Side-chain swaps in a nanobody against a Geobacillus Asp23 family protein

Target, an Asp23 family protein from Geobacillus (possibly a single domain): MNTFRYRKRSAVEATLLTIVMMCVRGQTEVALDDCEVFITVAQGGRCRVTVKMSIRYGAPVMEVCRQLQQHIAEEIAAMTPYVAEAVDIVVKRLVMPEKNA

Starting nanobody and initial reference, numbered sequentially like the target: QVQLQESGGGLVQAGGSLRLSCAASGRTLSRIVDGWFRQAPGKEREFVATILRSTGRTYYTDSVKGRFTISRDNAKNTVYLQMNSLKPDDTAVYYCAATVIISRTGGGLRTERYWGQGTQVTVSS

Backbone model:
């Protein structure tokens, strides 16, 4: 399921996007509704990833970003021939926790 | 720096088994993905199997799934590839790889991949 608008992309970019979104969805502190992922594929099996996302208020923002960055780099290296030479996490804003009904 | 040394390659008949080893030396780093790749004559190097040191999770290319098993002995700092039910199509030079992912306090990420010298696996009919 693709919840983001895409420009047309290669099979490689689609695979990398799937991996990145798997990692992002695994983070309970990330608000998924406005997440944007940008991927650049370079020569020699290298890529760069940028994730723009919002994080729930009160979360340990720096630790969440660090863990996600490392996790994305690990999974790309594990599931593809590619290596992420950069994974940049951009925090758009902090969002309040959802209210209980 | 990480230095990798493969062993365990050789000639084997179809249906046979081999166990490849990859011993690593050098500094211990925080996040490493160990892997095996292979390259047949005239073809590009392809992914075979990987294991994440942090979780123990493994991945395999479709053509080896169910036949090959990657594992790691942390005490010996060694990664293994158990290859069962070998086929002539598995003939290749097998390379181990270690992908080191370093997070620095400034928020930077450095990714480095190291390769072994390769070990020949030949599967005859």
């Amino acid at each position: 399921m693709n919840t983001f608008r895409y420009r047309k992309r290669s099979a490689v970019e689609a695979t990398l996007l799937t991996i990145v979104m798997m990692c992002v969805r695994g983070q309970t502190e990330v608000a998924l509704d406005d997440c944007e992922v940008f991927i650049t594929v370079a020569q020699g099996g290298r890529c760069r990833v940028t994730v723009k996302m919002s994080i729930r208020y009160g979360a340990p923002v720096m630790e969440v970003c660090r863990q996600l960055q490392q996790h994305i780099a690990e999974e790309i290296a594990a599931m593809t021939p590619y290596v992420a030479e950069a994974v940049d996490i951009v925090v758009k804003r902090l969002v309040m926790p959802e209210k209980n009904a | 720096q990480v230095q990798l040394q493969e062993s365990g390659g050789g000639l084997v008949q179809a249906g046979g088994s081999l166990r490849l080893s990859c011993a690593a030396s050098g500094r211990t780093l925080s996040r490493i993905v160990d892997g095996w790749f292979r390259q047949a004559p005239g073809k590009e190097r392809e992914f075979v199997a990987t294991i994440l040191r942090s979780t123990g999770r493994t991945y395999y290319t479709d053509s080896v799934k169910g036949r090959f098993t990657i594992s790691r002995d942390n005490a010996k700092n060694t990664v293994y590839l158990q290859m069962n039910s070998l086929k002539p199509d598995d003939t290749a030079v097998y390379y181990c790889a270690a992908t080191v992912i370093i997070s620095r306090t400034g928020g930077g990420l450095r990714t480095e991949r190291y390769w072994g010298q390769g070990t020949q696996v030949t599967v005859s009919s």

Every structure here, and every rise, fall or lack of change in binding, was computed rather than measured.

Mutant 1. T111V/R113N was predicted to render the binder far less potent at binding the target. In the reference, CDR3 residue Thr111 hydrogen-bonded to the backbone of target Ala84, while Arg113 bonded to the backbone of target Ala77 and Pro81 and lay against Val83. Valine lacks threonine's hydroxyl, and asparagine lacks arginine's reach. The mutant could not be placed reliably, and either swap may have been responsible.

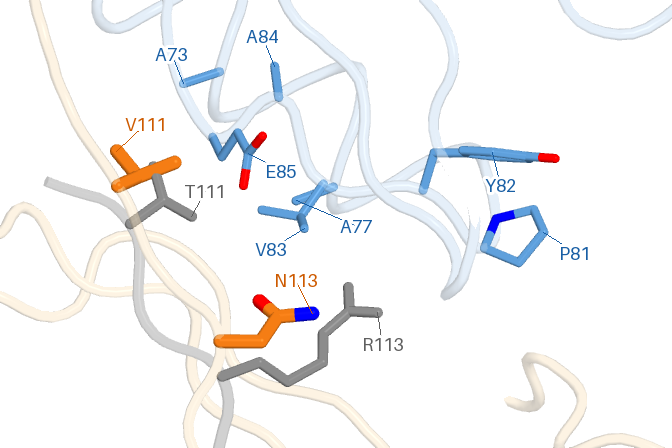
T111V/R113N near target Ala77, Pro81, Val83 and Ala84, with old side chains gray, new ones orange and target residues blue. Throughout, dashed lines are the polar contacts of just the one model drawn; some don't hold up in repeat predictions, and the text doesn't count them.

Mutant 2. Under V33Y/T99Y, predicted binding was essentially unaffected. Val33 in CDR1 had rested against target Glu74, Ala77 and Ala78, and Thr99 in CDR3 against Ala77. Both tyrosines reached target Val83, Tyr33 also touched Ala77, and the binder shifted. Its Leu52 and Ser54 gained contacts with target Glu74, but its Thr50 and Tyr59 lost hydrogen bonds, so gains and losses perhaps cancelled.

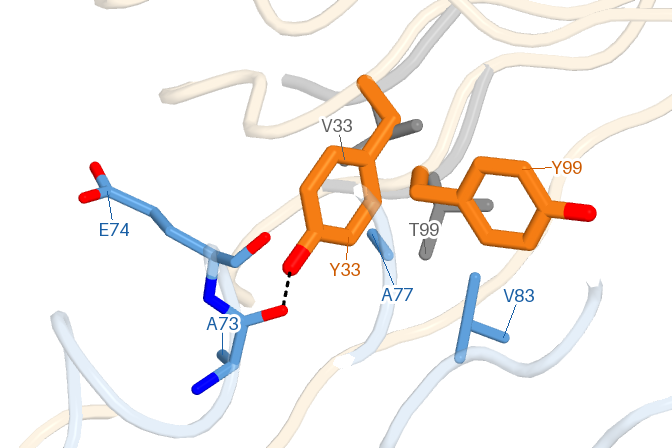
V33Y/T99Y near target Glu74, Ala77 and Val83, with the old binder laid onto the new pose.

Mutant 3. The computed outcome of S103W/R113G was a large loss of binding. Ser103 in CDR3 had hydrogen-bonded to target Gln70. Tryptophan replaced that small hydroxyl with a bulky ring system, while glycine removed the entire side chain that had reached target Ala77 and Pro81. No dependable complex emerged, and the two effects could not be separated.

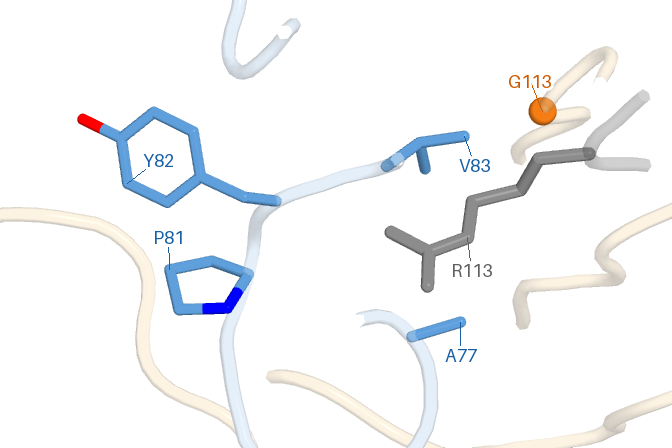
R113G beside target Ala77, Pro81 and Val83.

Mutant 4. V33A/G108P left the binder neither more nor less potent in the prediction. Ala33 only grazed target Ala77, giving up most of valine's contact with the helix. In CDR3, Pro108 met target Asp88, where glycine had made no lasting contact. Binder Ile32, Leu52 and Ser54 also picked up helix contacts, which may have compensated for the smaller side chain.

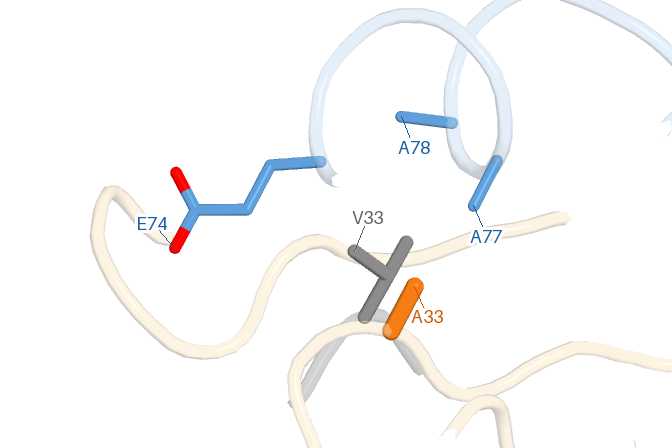
V33A beside target Glu74, Ala77 and Ala78.

Mutant 5. Under T50W/R57Y, modelled binding was much worse. Both sites lay in CDR2: Thr50 sat against target Ala78 and hydrogen-bonded to its backbone, whereas Arg57 merely brushed target Glu75. The mutant had no trustworthy placement. Crowding by tryptophan so close to the helix was a plausible cause, although the second swap could have contributed.

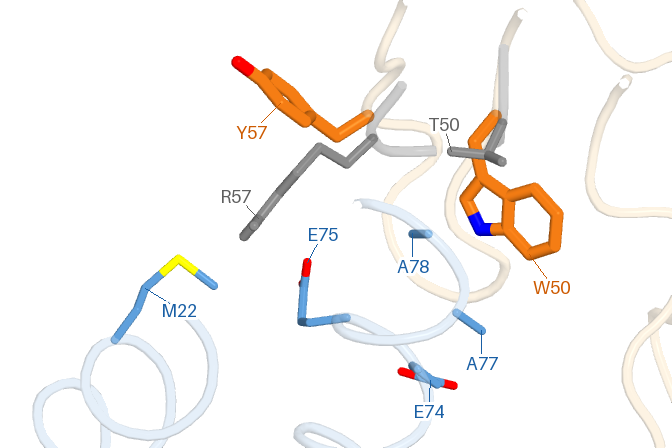
T50W/R57Y near target Glu74, Glu75 and Ala78, with the mutant laid onto the earlier design's pose.

Mutant 6. The predicted outcome of R31Q/I101N was no real change in binding. CDR1 position 31 made no persistent target contact with either side chain. In CDR3, Ile101 had covered target Ala73 and Glu74, while Asn101 hydrogen-bonded to target Gln70 instead. With binder Ser54 and Arg104 also gaining hydrogen bonds, polar contacts apparently made up for the lost nonpolar one.

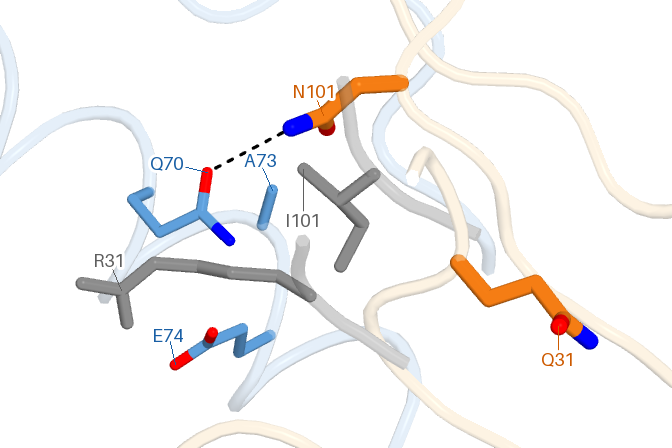
R31Q/I101N, shown with target Gln70, Ala73 and Glu74.

Mutant 7. T50Y/S54G was expected to render the binder much less potent. In CDR2, Ser54 had only a marginal contact with target Glu74 to lose, whereas tyrosine replaced the compact threonine bonded to target Ala78. No convincing binding mode was found. As in mutant 5, a ring at position 50 was the likelier culprit, though it was not tested alone.

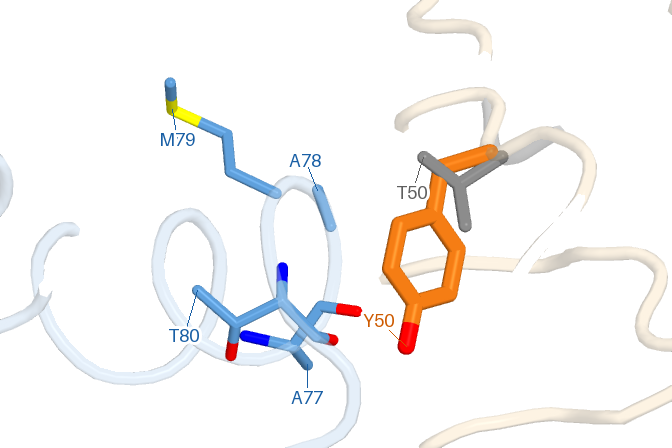
T50Y near target Ala77, Ala78 and Met79, with the mutant laid onto the earlier design's pose.

Mutant 8. Under I101S/R113Q, computed binding was worse. Ser101 kept none of isoleucine's contact with target Ala73 and Glu74. Gln113 still touched target Val83 but no longer bonded to the backbone of Ala77 and Pro81. Binder Leu109 gained a backbone hydrogen bond to target Val87, evidently too little to compensate, while binder Arg110 came near the similarly charged target Arg48.

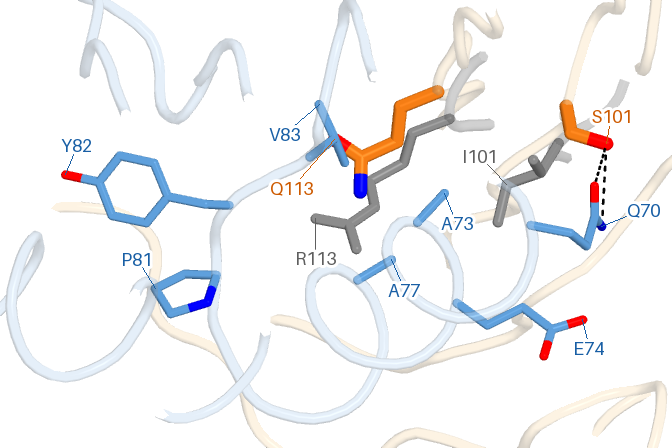
I101S/R113Q near target Ala73, Glu74, Ala77, Pro81 and Val83.

Mutant 9. The outcome of V33Y/R113I was a severe predicted loss of binding, with no reliable docked structure. Tyr33 had been accommodated in mutant 2, albeit with another partner and a shifted pose. Suspicion therefore fell mainly on Ile113, whose hydrocarbon side chain could not donate hydrogen bonds to the carbonyls of target Ala77 and Pro81.

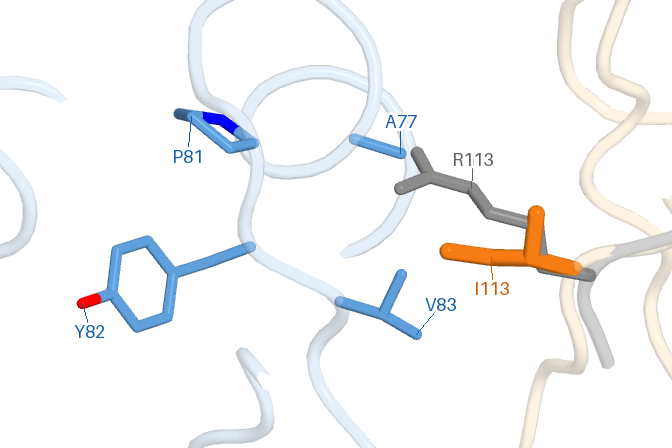
R113I near target Ala77, Pro81 and Val83, with the mutant laid onto the earlier design's pose.

Mutant 10. T50I/G108N rendered the binder about equally potent in the model. Ile50 stayed against target Ala78 without threonine's hydrogen bond, and Asn108 touched target Asp88. Binder Val33 and Thr99 lost helix contacts while Ile32 and Ser54 gained others. The hydroxyl at position 50 thus seemed dispensable here, perhaps because isoleucine preserved threonine's branching at the beta carbon.

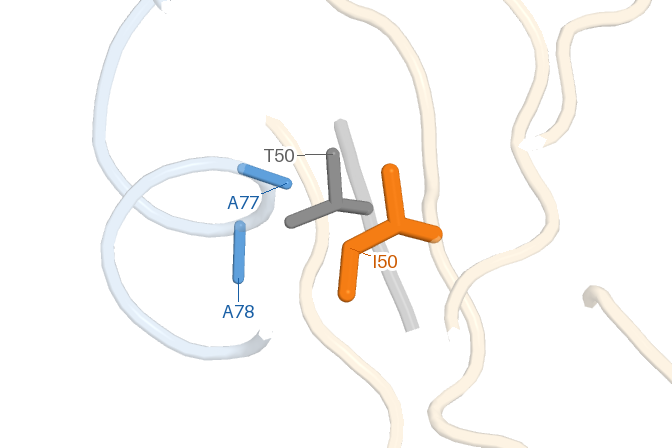
T50I beside target Ala77 and Ala78.

Mutant 11. Under V33I/Y59N, binding was predicted to stay much the same. Ile33 retained target Glu74 and Ala78 but not Ala77. Tyr59 in CDR2 had hydrogen-bonded to target Glu75 and covered Ala78 and Met79, of which the shorter Asn59 kept only Met79. The contacts did not explain why these losses cost so little.

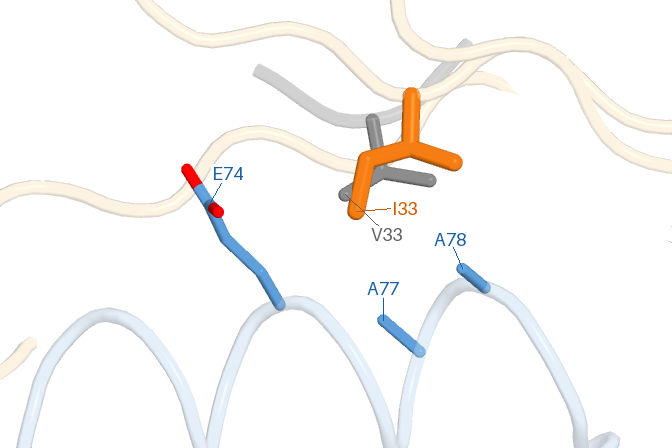
V33I beside target Glu74, Ala77 and Ala78.

Mutant 12. The modelled outcome of T50M/S103Y was a steep loss of binding. Small hydroxyl side chains, bonded to target Ala78 and Gln70 respectively, both gave way to larger ones, and the complex could not be modelled with confidence. Methionine lacks beta branching, and tyrosine may have crowded target Gln70. Either could account for the result.

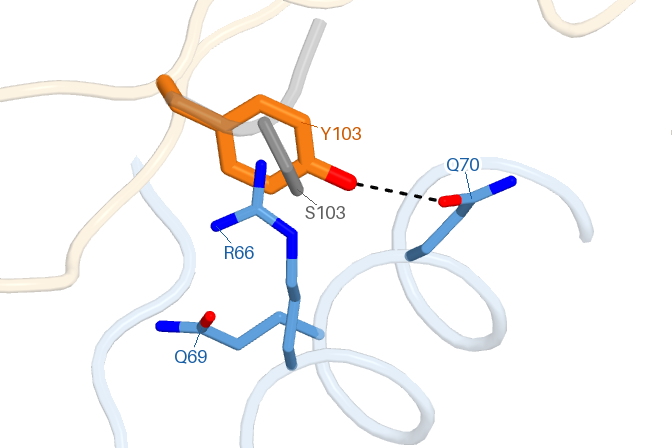
S103Y near target Arg66, Gln69 and Gln70.

Mutant 13. G108P/R113E was computed to render the binder far less potent, and no credible pose was obtained. Pro108 had been tolerated in mutant 4, which pointed toward Glu113. Arginine had offered a positive charge and hydrogen-bond donors to the carbonyls of target Ala77 and Pro81, near the end of a helix. A carboxylate would probably be repelled there.

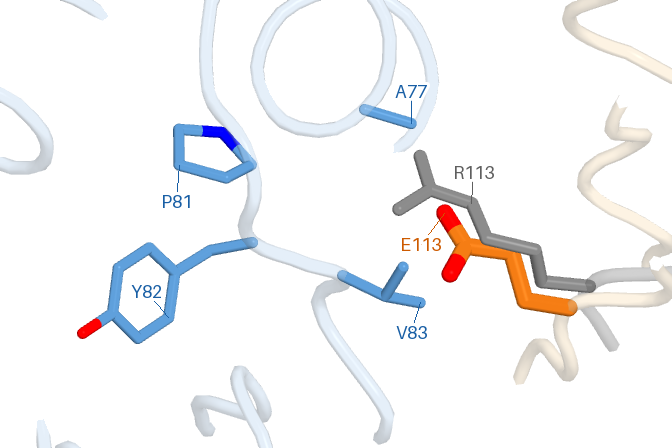
R113E beside target Ala77, Pro81 and Val83.

Mutant 14. Under T50L/L109V, predicted binding was far worse, and the binder's position was uncertain. Leu109 in CDR3 had lain between target Gln69 on the helix and Val87 on the strand, a gap valine may have been too short to fill. Leu50, unlike the tolerated isoleucine, branches farther from the backbone and may have fitted poorly against target Ala78.

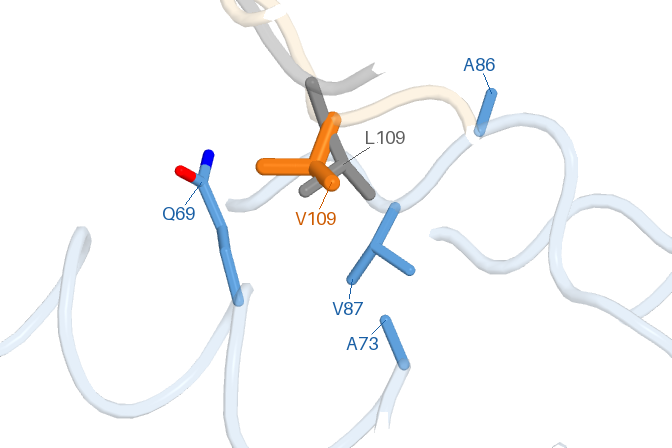
L109V among target Gln69, Ala73, Ala86 and Val87.

Mutant 15. The expected outcome of R31K/R113F was a large loss of binding, again without a dependable structure. Lys31 conserved the charge at a position with no lasting target contact. Phe113 was therefore the more probable cause, since its ring could not replace arginine's hydrogen bonds to the backbone of target Ala77 and Pro81.

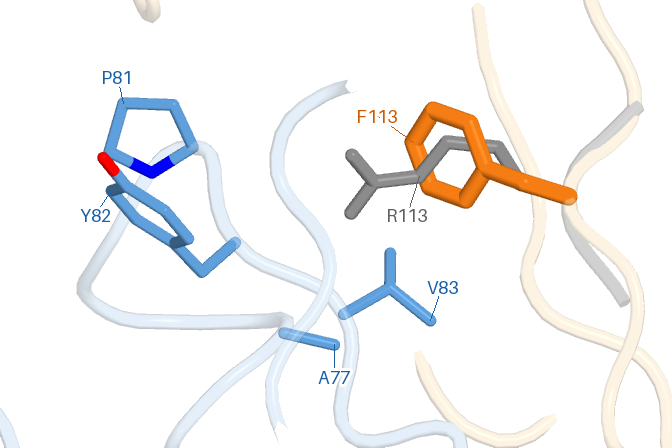
R113F near target Ala77, Pro81 and Val83, with the mutant laid onto the earlier design's pose.

Mutant 16. G107L/G108S was predicted to render the binder far more potent. Gly107 in CDR3 had offered only a backbone hydrogen bond to target Gln69. Leu107 kept it, nestled against target Met62, Cys65 and Ile89, and paired its backbone with that of Ile89. Ser108 hydrogen-bonded to target Asp88. The loop seemed to gain both a hydrophobic anchor and a polar grip on the strand, though neither swap was tested alone. This mutant became the reference.

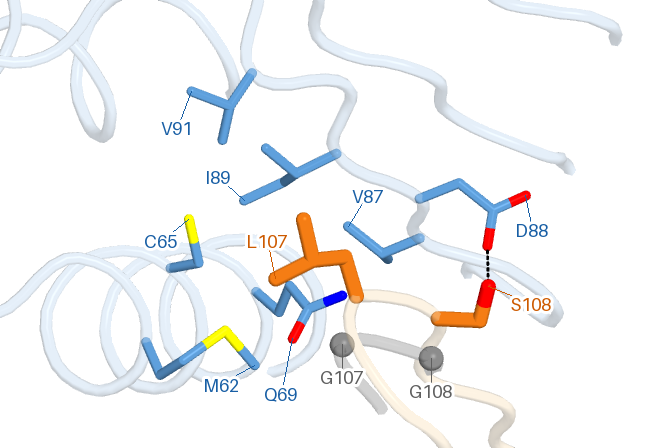
G107L/G108S near target Met62, Cys65, Gln69, Asp88 and Ile89, with the old binder laid onto the new pose.

Mutant 17. Under S108R/R113N, modelled binding was worse than for the new reference. Arg108 touched target Asp88 but, despite its opposite charge, formed no salt bridge to replace serine's hydrogen bond. Asn113 kept contact with target Val83 while losing the bonds to Ala77 and Pro81. Both sites thus gave up polar contacts, and the reference stood.

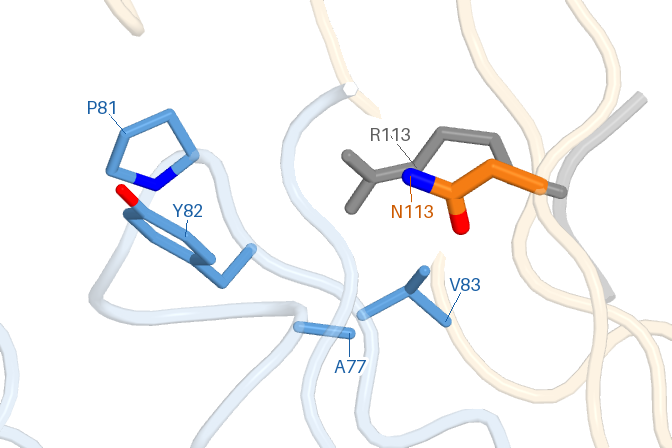
R113N beside target Ala77, Pro81 and Val83.

Mutant 18. The predicted outcome of L52T/R104F was a gain in binding. Arg104 in CDR3 had hydrogen-bonded to target Gln70 but lay against the similarly charged target Arg66. Phe104 gave up that bond and set an uncharged ring against Arg66 and Gln69. In CDR2, Thr52 only skimmed target Glu74 and Ala78, where leucine had made fuller contact. Relief of charge repulsion was a plausible, unproven explanation. Both swaps entered the reference.

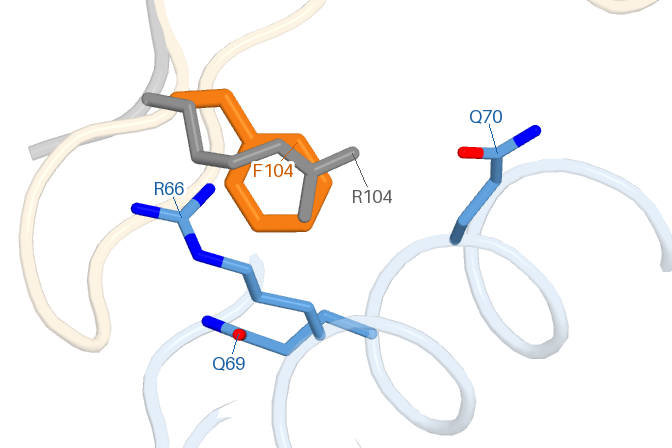
R104F beside target Arg66, Gln69 and Gln70.

Mutant 19. G106W/R113N rendered the binder far less potent in the prediction, with no reliable placement. Gly106 in CDR3 had lightly touched target Met62, Arg66 and Gln69, and tryptophan may have crowded them or distorted the loop. Asn113 also removed the arginine bonded to target Ala77 and Pro81, so the loss could not be assigned to either swap.

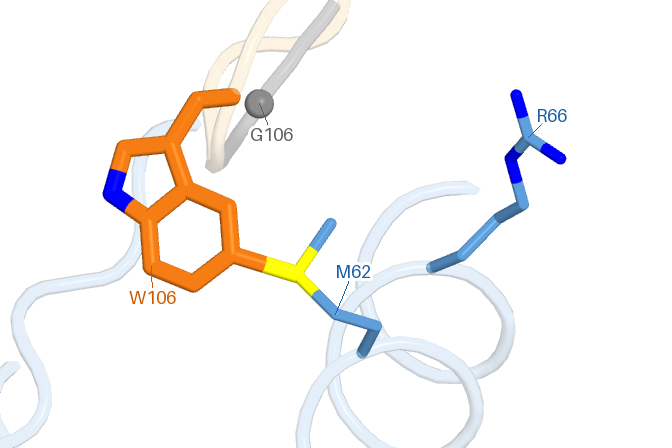
G106W near target Met62 and Arg66.

The best design overall was mutant 18, carrying L52T/R104F/G107L/G108S. Its interface was modelled with confidence, and its predicted binding was far better than that of the starting nanobody.

Final sequence: QVQLQESGGGLVQAGGSLRLSCAASGRTLSRIVDGWFRQAPGKEREFVATITRSTGRTYYTDSVKGRFTISRDNAKNTVYLQMNSLKPDDTAVYYCAATVIISFTGLSLRTERYWGQGTQVTVSS

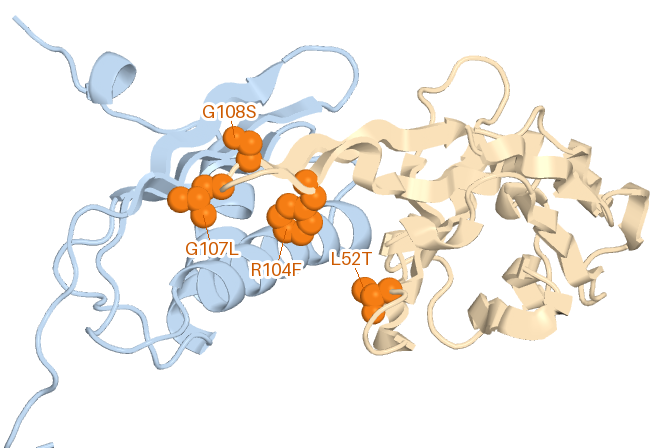
The whole final complex, with the target pale blue, the binder pale orange and side chains that differ from the start as orange spheres.

For this target, the predictions favored a CDR3 that gripped both the helix and the neighboring strand. The largest gain paired leucine at binder position 107, against target Met62, Cys65 and Ile89, with serine at 108, bonded to target Asp88. Binder Leu109 and Thr111 continued the backbone pairing along the strand, and Arg110 formed a salt bridge with target Asp88. Beside target Arg66, an uncharged ring at binder position 104 appeared preferable to another positive charge.

At the far end of the helix, the predictions favored arginine at binder position 113, bonded to the backbone of target Ala77 and Pro81, and a beta-branched residue at 50, against target Ala78. Every mutant that replaced Arg113, or put leucine, methionine or an aromatic residue at 50, fared worse, although each carried a second swap. Binder positions 33, 59 and 101 seemed more forgiving. On thinner evidence, the predictions also argued against large rings at 103 and 106 and against shortening Leu109.